The binder covered a patch on a CarD family transcriptional regulator from Micrococcales, made up of an exposed β-strand, the loop leading into it, a neighbouring pair of histidines and nearby helical surface. The binder was a 120-residue nanobody, numbered here sequentially along its chain rather than by an antibody scheme. All structures and binding outcomes were computed, not measured.

Target sequence: MQQSHVVGHTLVYPHHGAVTITAIDVKKIGGVERTWLTLQPLLNELSIQIPADQLSEIGVRELIDRDGIESLIQILQEEFTEEPGNWSRRFKANGEKLASGSVHRVGEVVRDLWRRSQGAKLSTGEKAMYQRASGILVTEFALARGISETEAYEEVERILAGEKITV

Starting nanobody: QVQLVETGGGLVQAGGSLRLSCAASGNISSSTDMGWFRQAPGKQRELVAAIGSNGTEMYADSVKGRFTISRDNTKGSVYLQMNSLKPEDTAVYYCAAFTWLFGEINVDYWGRGTQVTVSS

Modelled complex:
């Protein structure tokens, strides 16, 4: 269905996580009328004001649905072996995945770093990246599943360890 | 190296207005937000307002509806229009270039700051 902008609707905003629409206004600036949304992140005291026509370009999107959750679980459980000695390229590639706005690409980062951590100590940069990626993933997983972030964190770890989770 | 220079601070009576300006010397990444932080005596520096490359504006709840951030594309300057000023707005205001790292602010460059004093 076409995008619906209603007060109370929750979206996912890159780097800020889940946001709720709190106001919708038509503003005339420089003779041009545009629809502006006011977005409230769930976790802070900021107010984000953005033209509705810029949501897609910034990467604001809907929460993943059941199919998206199932795809994410499959990604987290996929076997993946990284080549040793190519840290700089892996780190850069992972950074690009985090910037993509795709929770599935973020899932790849979480999977790869979690698995590396099972066999070796992560570098300081890798630890920071893992924490960032996990936060993004867990926040959306929690909302999409209708569970707390603590429960979502625990489910994600069980999924990474190979447990079967019913969506 | 980037330098940020603020102007427009000063003393103003409650209910008044001020306009702050921030000029950047050097190149700032297009993925970087520009904005204003403030620090009152004895308090932590806090984000006041930010503007992104796509016209996105962010405001602290305490200034929403009273402050407006903007930029001048011809000069490359960032402005903060502060209306309906209150004594609680008294602070040193800093221009900053920064990015968001999952709920955390990562400041790349700070300005020197400009004092804003709102008398009752």

At the start, CDR2 ran alongside the target strand, with backbone hydrogen bonds from binder Glu57 and Tyr59 to target Gln49 and Ser47. Framework Asp61 continued the pairing to target Glu45, and Trp100 of CDR3 lay against target His15 and His16. Each mutant was compared with the template, the best design up to that point.

The first mutant carried E57L in CDR2, where the glutamate had rested on target Trp36 and paired with the Gln49 backbone. The edit was predicted to stabilize the complex and entered the template. Leucine made the same contacts, so the gain may have come from placing a nonpolar, strand-compatible side chain beside the indole ring.

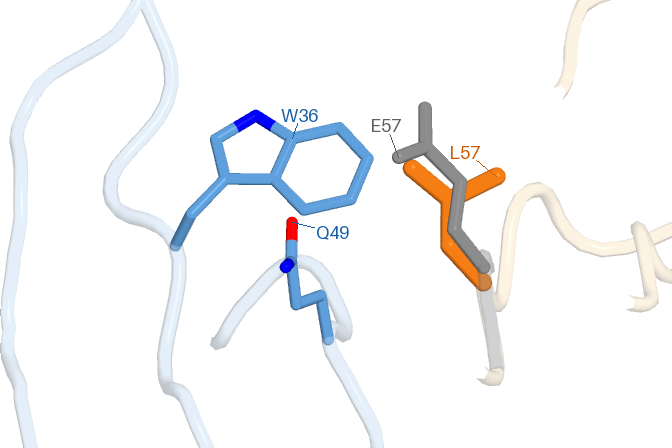
E57L beside target Trp36 and Gln49, with the old side chain in gray, the new one in orange and target residues in blue. Only one of the repeated predictions is pictured each time, with dashes for its possible hydrogen bonds; the description keeps to bonds found in a majority of the models.

G55K, T56P and F102Y came together. In CDR2, Gly55 and Thr56 had only grazed the region around target Gln49, while Phe102 in CDR3 had packed against target Ser134, Val138 and Tyr153. By the model, this mutant was less likely to bind and was dropped. Lys55 and Pro56 stayed marginal, and Tyr102 had no lasting contact. Lost ring packing or a constrained CDR2 turn could each have been responsible.

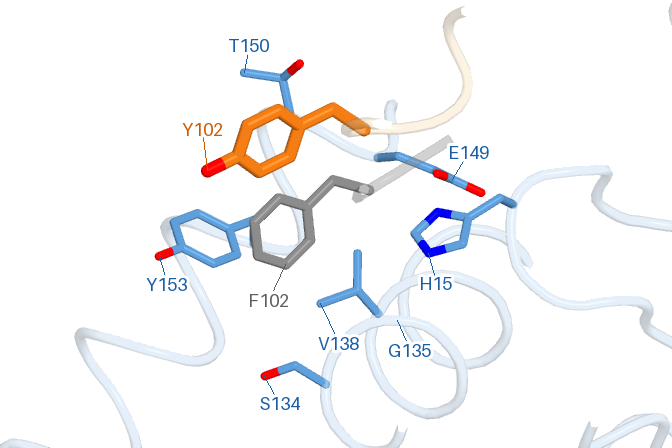
F102Y near target Ser134, Val138 and Tyr153.

Y59I replaced a CDR2 tyrosine that paired with the backbone of target Ser47 and leaned on Gln49. Predicted stability was essentially unchanged, and the template stood. Isoleucine kept the hydrogen bond but lost the Gln49 packing, and binder Leu57 came off target Trp36. The backbone pairing apparently mattered more than either side-chain contact.

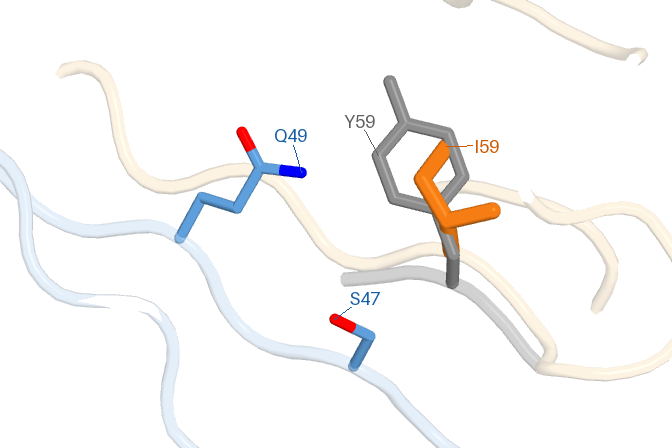
Y59I beside target Ser47 and Gln49.

W100N removed the CDR3 indole that lay on target His15 and His16. It was predicted to destabilize the complex and was set aside. Asparagine found no steady partner, and a new contact between binder Phe102 and target Tyr13 did not compensate. A small amide probably could not cover the histidines as a broad ring did.

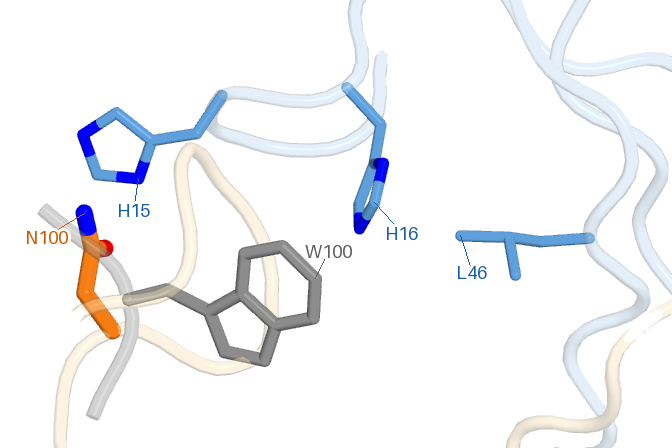
W100N near target His15, His16 and Leu46.

W100Y and F102W exchanged the aromatics that had touched the target's histidine pair and its Ser134, Val138 and Tyr153 patch, respectively. The model rated this mutant far less likely to bind, and it was discarded. It could not be placed reliably, leaving no contacts to interpret. Keeping both positions aromatic was not enough, though neither edit could be blamed alone.

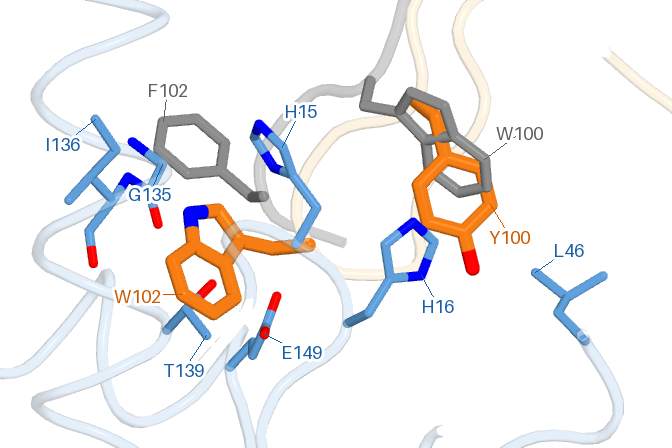
W100Y and F102W laid onto the template's pose, near target His15, His16 and Ile136.

Next came L57Y, Y59F and L101I. Leu57 had contacted target Trp36 and Gln49, Tyr59 had contacted Ser47 and Gln49, and Leu101 in CDR3 had brushed His15. The mutant was about as likely to bind, by the model, so the template was retained. Both new rings preserved the packing and backbone bonds, Ile101 made no steady contact, and binder Thr56 settled on target Ile50. The strand seemed to accept aromatics and to need no hydroxyl at binder position 59.

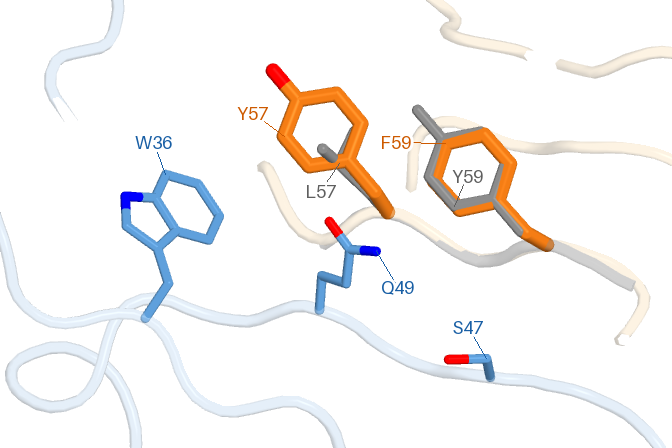
L57Y and Y59F along target Trp36, Ser47 and Gln49.

G103A added a methyl group to a CDR3 glycine whose backbone hydrogen-bonded to target His15 and Glu149. This had no clear effect on predicted stability and was not kept. Alanine held the His15 bond and lost the one to Glu149, while binder Phe102 gained contact with target Gly135. The position evidently had room for a side chain.

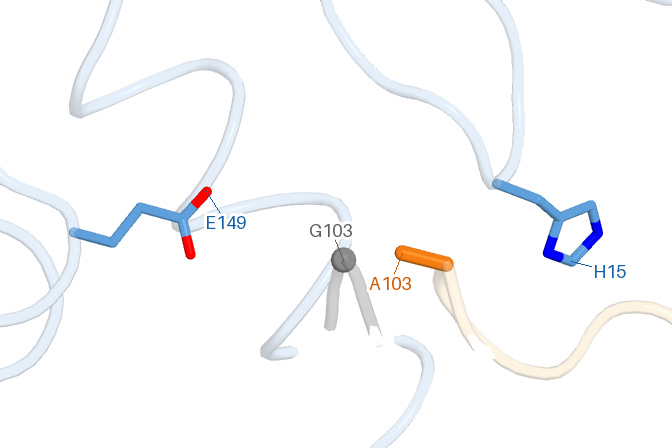
G103A near target His15 and Glu149.

L57G stripped away the side chain that lay on target Trp36, at the residue paired with Gln49. A large destabilization was predicted, and leucine stayed. No dependable binding pose emerged. Glycine offers no side-chain packing and loosens the backbone, which plausibly undermined the strand pairing.

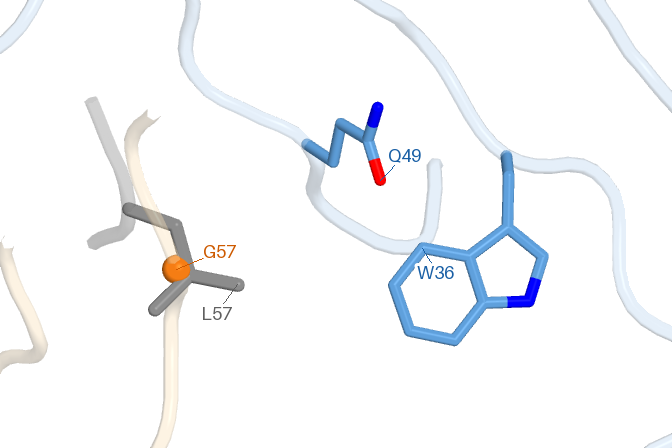
L57G at target Trp36 and Gln49.

L57S and Y59T put small hydroxyl-bearing residues at the positions paired with target Gln49 and Ser47. Binding became much less likely, by the model, and the mutant was abandoned. Its placement was too uncertain to assign contacts. Since position 59 had tolerated isoleucine, which is β-branched like threonine, Ser57 was the stronger suspect, though this was not isolated.

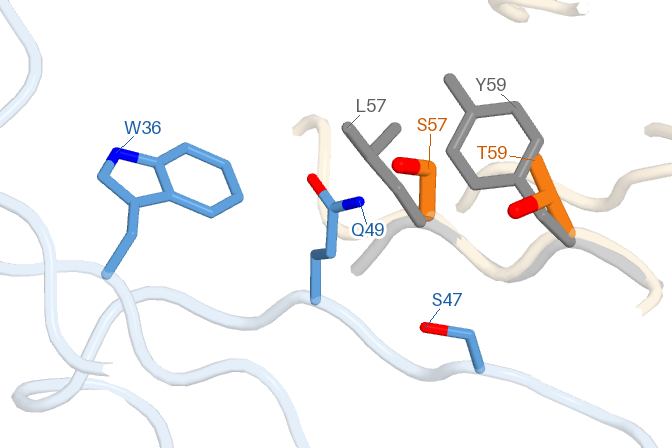
L57S and Y59T laid onto the template's pose, beside target Trp36, Ser47 and Gln49.

T56Y, L57D and M58A altered a continuous stretch of CDR2. Thr56 had skimmed the target around Ile50, Leu57 had met Trp36 and Gln49, and Met58 had packed on His16 and Ile48. The combination was predicted to destabilize the complex severely and went no further. Without a trustworthy pose, crowding by tyrosine, aspartate's poor fit to strands and the loss of methionine packing all remained possible causes.

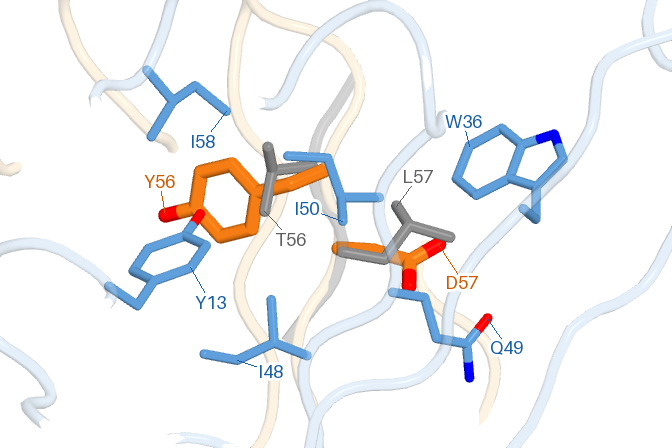
T56Y and L57D laid onto the template's pose, near target Trp36, Gln49 and Ile50.

L57P also replaced the leucine that touched target Trp36 and paired with Gln49. By the model, the mutant was far less likely to bind, so the template held. No credible pose was found. Proline lacks an amide hydrogen and restricts the backbone, making it a likely obstacle to strand pairing.

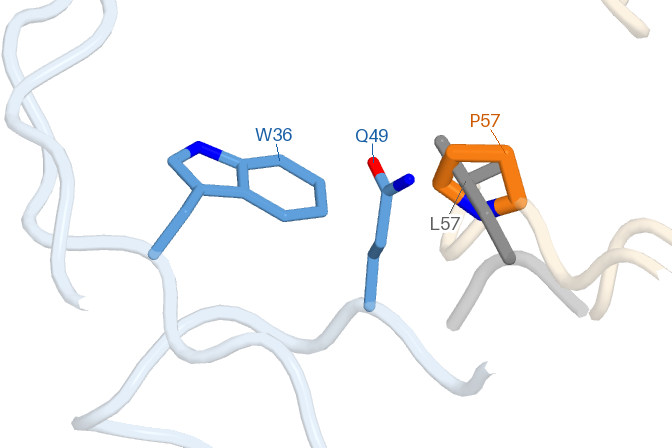
L57P laid onto the template's pose, beside target Trp36 and Gln49.

L101T and G103L were made together in CDR3, where Leu101 had grazed target His15 and Gly103 had bonded through its backbone to His15 and Glu149. The pair was predicted to stabilize the complex, and both edits joined the template. Thr101 remained peripheral. Leu103 kept the His15 bond and packed against target His16 and Leu43, while binder Trp100 gained target Leu46. Leucine may have filled space that glycine and alanine left open, although the edits were not separated.

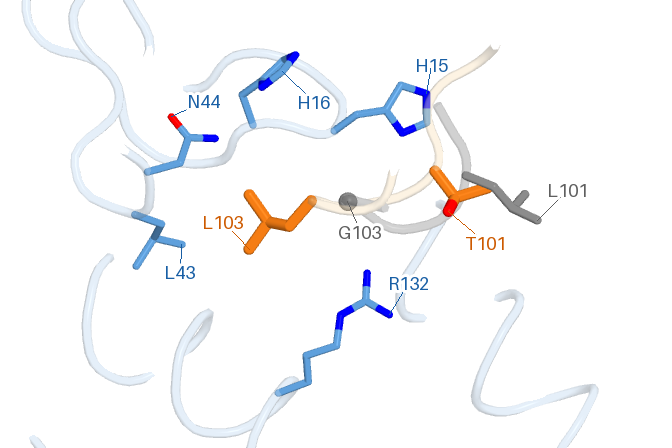
G103L and L101T near target His15, His16 and Leu43.

L57D and E104D followed. In this template Leu57 retained only its backbone bond to target Gln49, and Glu104 in CDR3 had no regular partner. The complex was predicted to be greatly destabilized, and neither edit was kept. The pose could not be resolved. Asp57 was the likelier cause, and because the starting glutamate had paired normally, short length and low strand preference explained this better than charge alone.

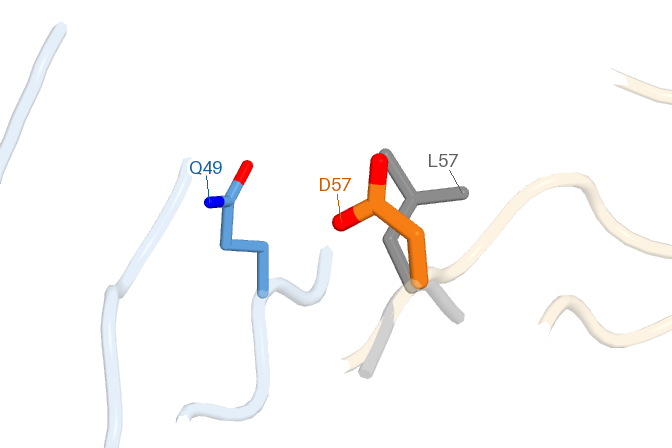
L57D laid onto the template's pose, opposite target Gln49.

M58D and T101L changed the methionine on target His16 and Ile48 and the threonine at the edge of His15. This mutant was much less likely to bind, by the model, and was rejected. It yielded no reliable pose. Leu101 had been present in earlier templates, so suspicion fell on Asp58, a short, charged residue poorly suited to a strand lying against isoleucine.

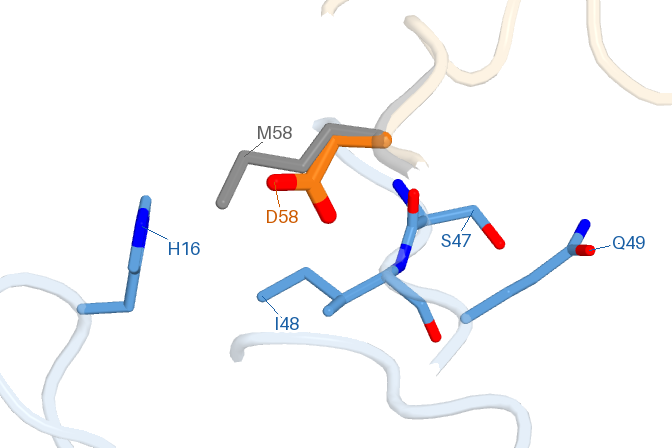
M58D laid onto the template's pose, near target His16 and Ile48.

L57F, W100F and L103A spanned both loops. Leu57 had paired with target Gln49, Trp100 had covered His15, His16 and Leu46, and Leu103 had bonded to His15 and packed on His16 and Leu43. Together the edits were predicted to destabilize the complex, and the template was left alone. Phe57 added packing on target Trp36 and Gln49, and binder Thr56 reached Ile50. However, Phe100 lost His15 and Ala103 kept only its backbone bond, so thinner coverage of the histidines may have outweighed those gains.

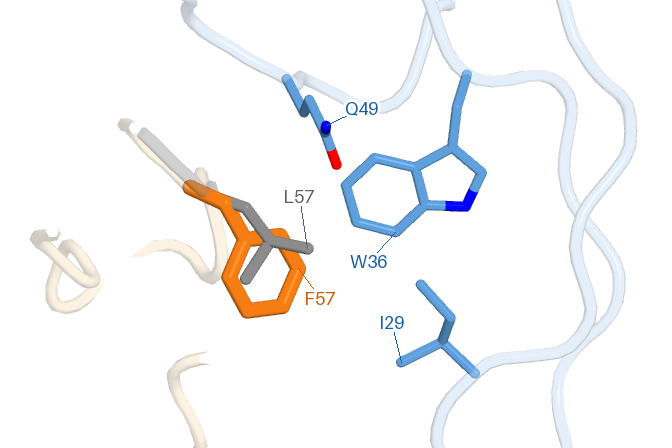
L57F beside target Trp36 and Gln49.

N54R, T56V and F102T were combined. In CDR2, Asn54 had packed on target Ile58 and Thr56 had lightly touched Ile50 and its surroundings, while Phe102 now lay on target His15. The model found the mutant more likely to bind, and it became the template. Arg54 formed a salt bridge with target Glu57 and a hydrogen bond to Gln54, still packing on Ile58. Val56 put a methyl in place of a hydroxyl and packed on target Ile50 and Ile58.

In CDR3, Thr102 hydrogen-bonded to the backbone of target Leu98, bonded through its own backbone to Arg132, and packed on both and on Ile136. Binder Thr101 gained a bond to the backbone of target Ala99, and Leu103 reached Arg132. The smaller residue at 102 may have let the loop settle against these helices, but the credit could not be divided among the edits.

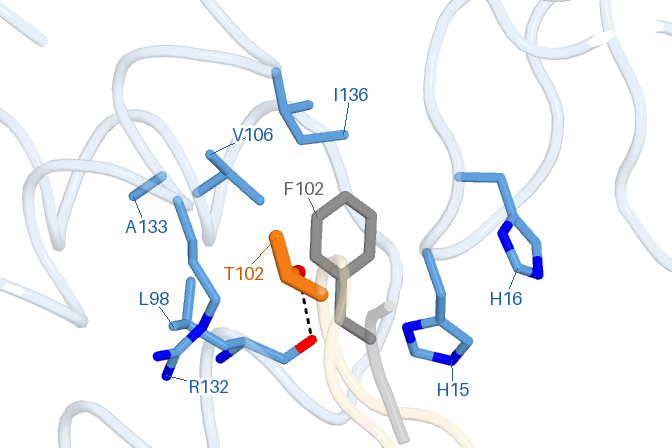
F102T among target Leu98, Arg132 and Ile136.

R54G, M58S and T101Y replaced residues that engaged, in turn, target Gln54, Glu57 and Ile58; Tyr13, His16 and Ile48; and Leu98 and Ala99. The predicted effect was destabilizing, and the edits were dropped. All the new residues made only glancing contact. Binder Thr102 also lost target Arg132, and Leu103 lost His16. The cost was probably spread over the missing salt bridge, hydrogen bonds and packing.

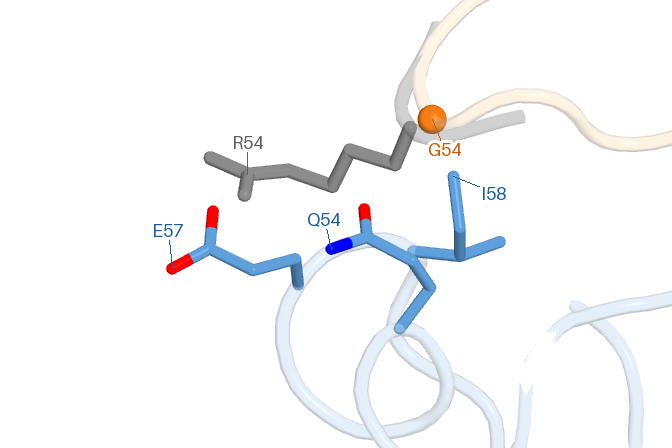
R54G near target Gln54, Glu57 and Ile58.

M58E replaced the methionine nestled against target Tyr13, His16 and Ile48. By the model, binding was neither more nor less likely, and methionine was retained. Glutamate packed on target Leu46 instead. Its longer chain may have offered an escape unavailable to aspartate, though the two were tried in different templates.

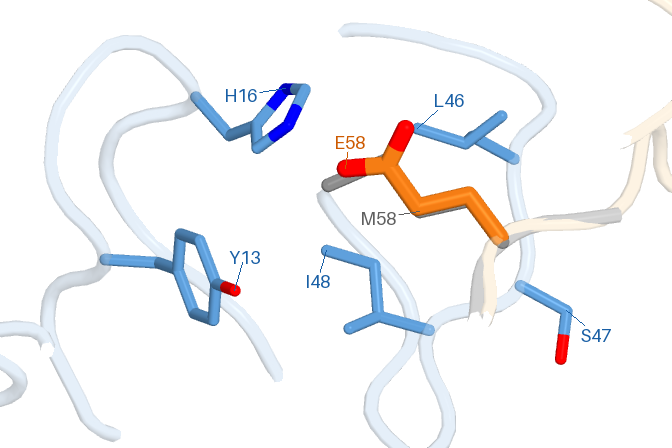
M58E among target Tyr13, His16, Leu46 and Ile48.

The best design overall carried N54R, T56V, E57L, L101T, F102T and G103L. It had a confidently modelled interface and was predicted to be far more likely to bind than the starting nanobody.

Final nanobody: QVQLVETGGGLVQAGGSLRLSCAASGNISSSTDMGWFRQAPGKQRELVAAIGSRGVLMYADSVKGRFTISRDNTKGSVYLQMNSLKPEDTAVYYCAAFTWTTLEINVDYWGRGTQVTVSS

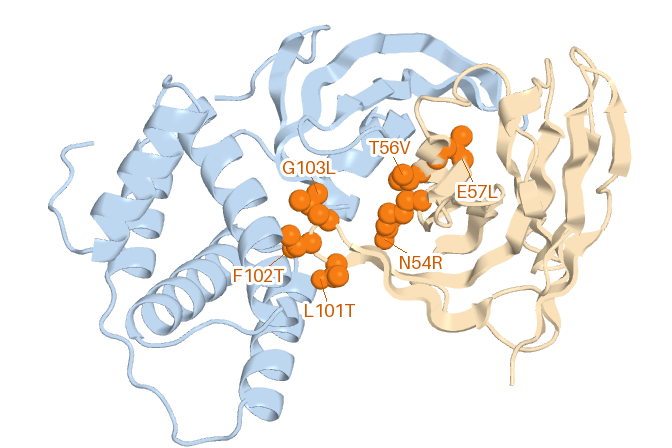
The final complex, with the target in pale blue, the binder in pale orange and side chains that differ from the start as orange spheres.

Against this target, the predictions favored backbone pairing from binder positions 57, 59 and 61 to target Gln49, Ser47 and Glu45. Binder position 57 suited a sizeable nonpolar residue such as leucine, 58 a long side chain such as methionine or glutamate, and 59 an aromatic or isoleucine. The target's histidine pair was best covered by Trp100 and Leu103.

Around that core, the predictions favored a group of features whose separate contributions remained unknown: Arg54 facing target Glu57, a small hydrophobe at 56 against target Ile50 and Ile58, and threonines at 101 and 102 bonding to the target backbone at Leu98 and Ala99. Binder Glu104 also formed a salt bridge with target Arg132 in the best design. The clearest things to avoid were glycine or proline at binder position 57 and a small polar replacement for Trp100. Serine or aspartate at 57 and aspartate at 58 were also disfavored, though seen only alongside other edits.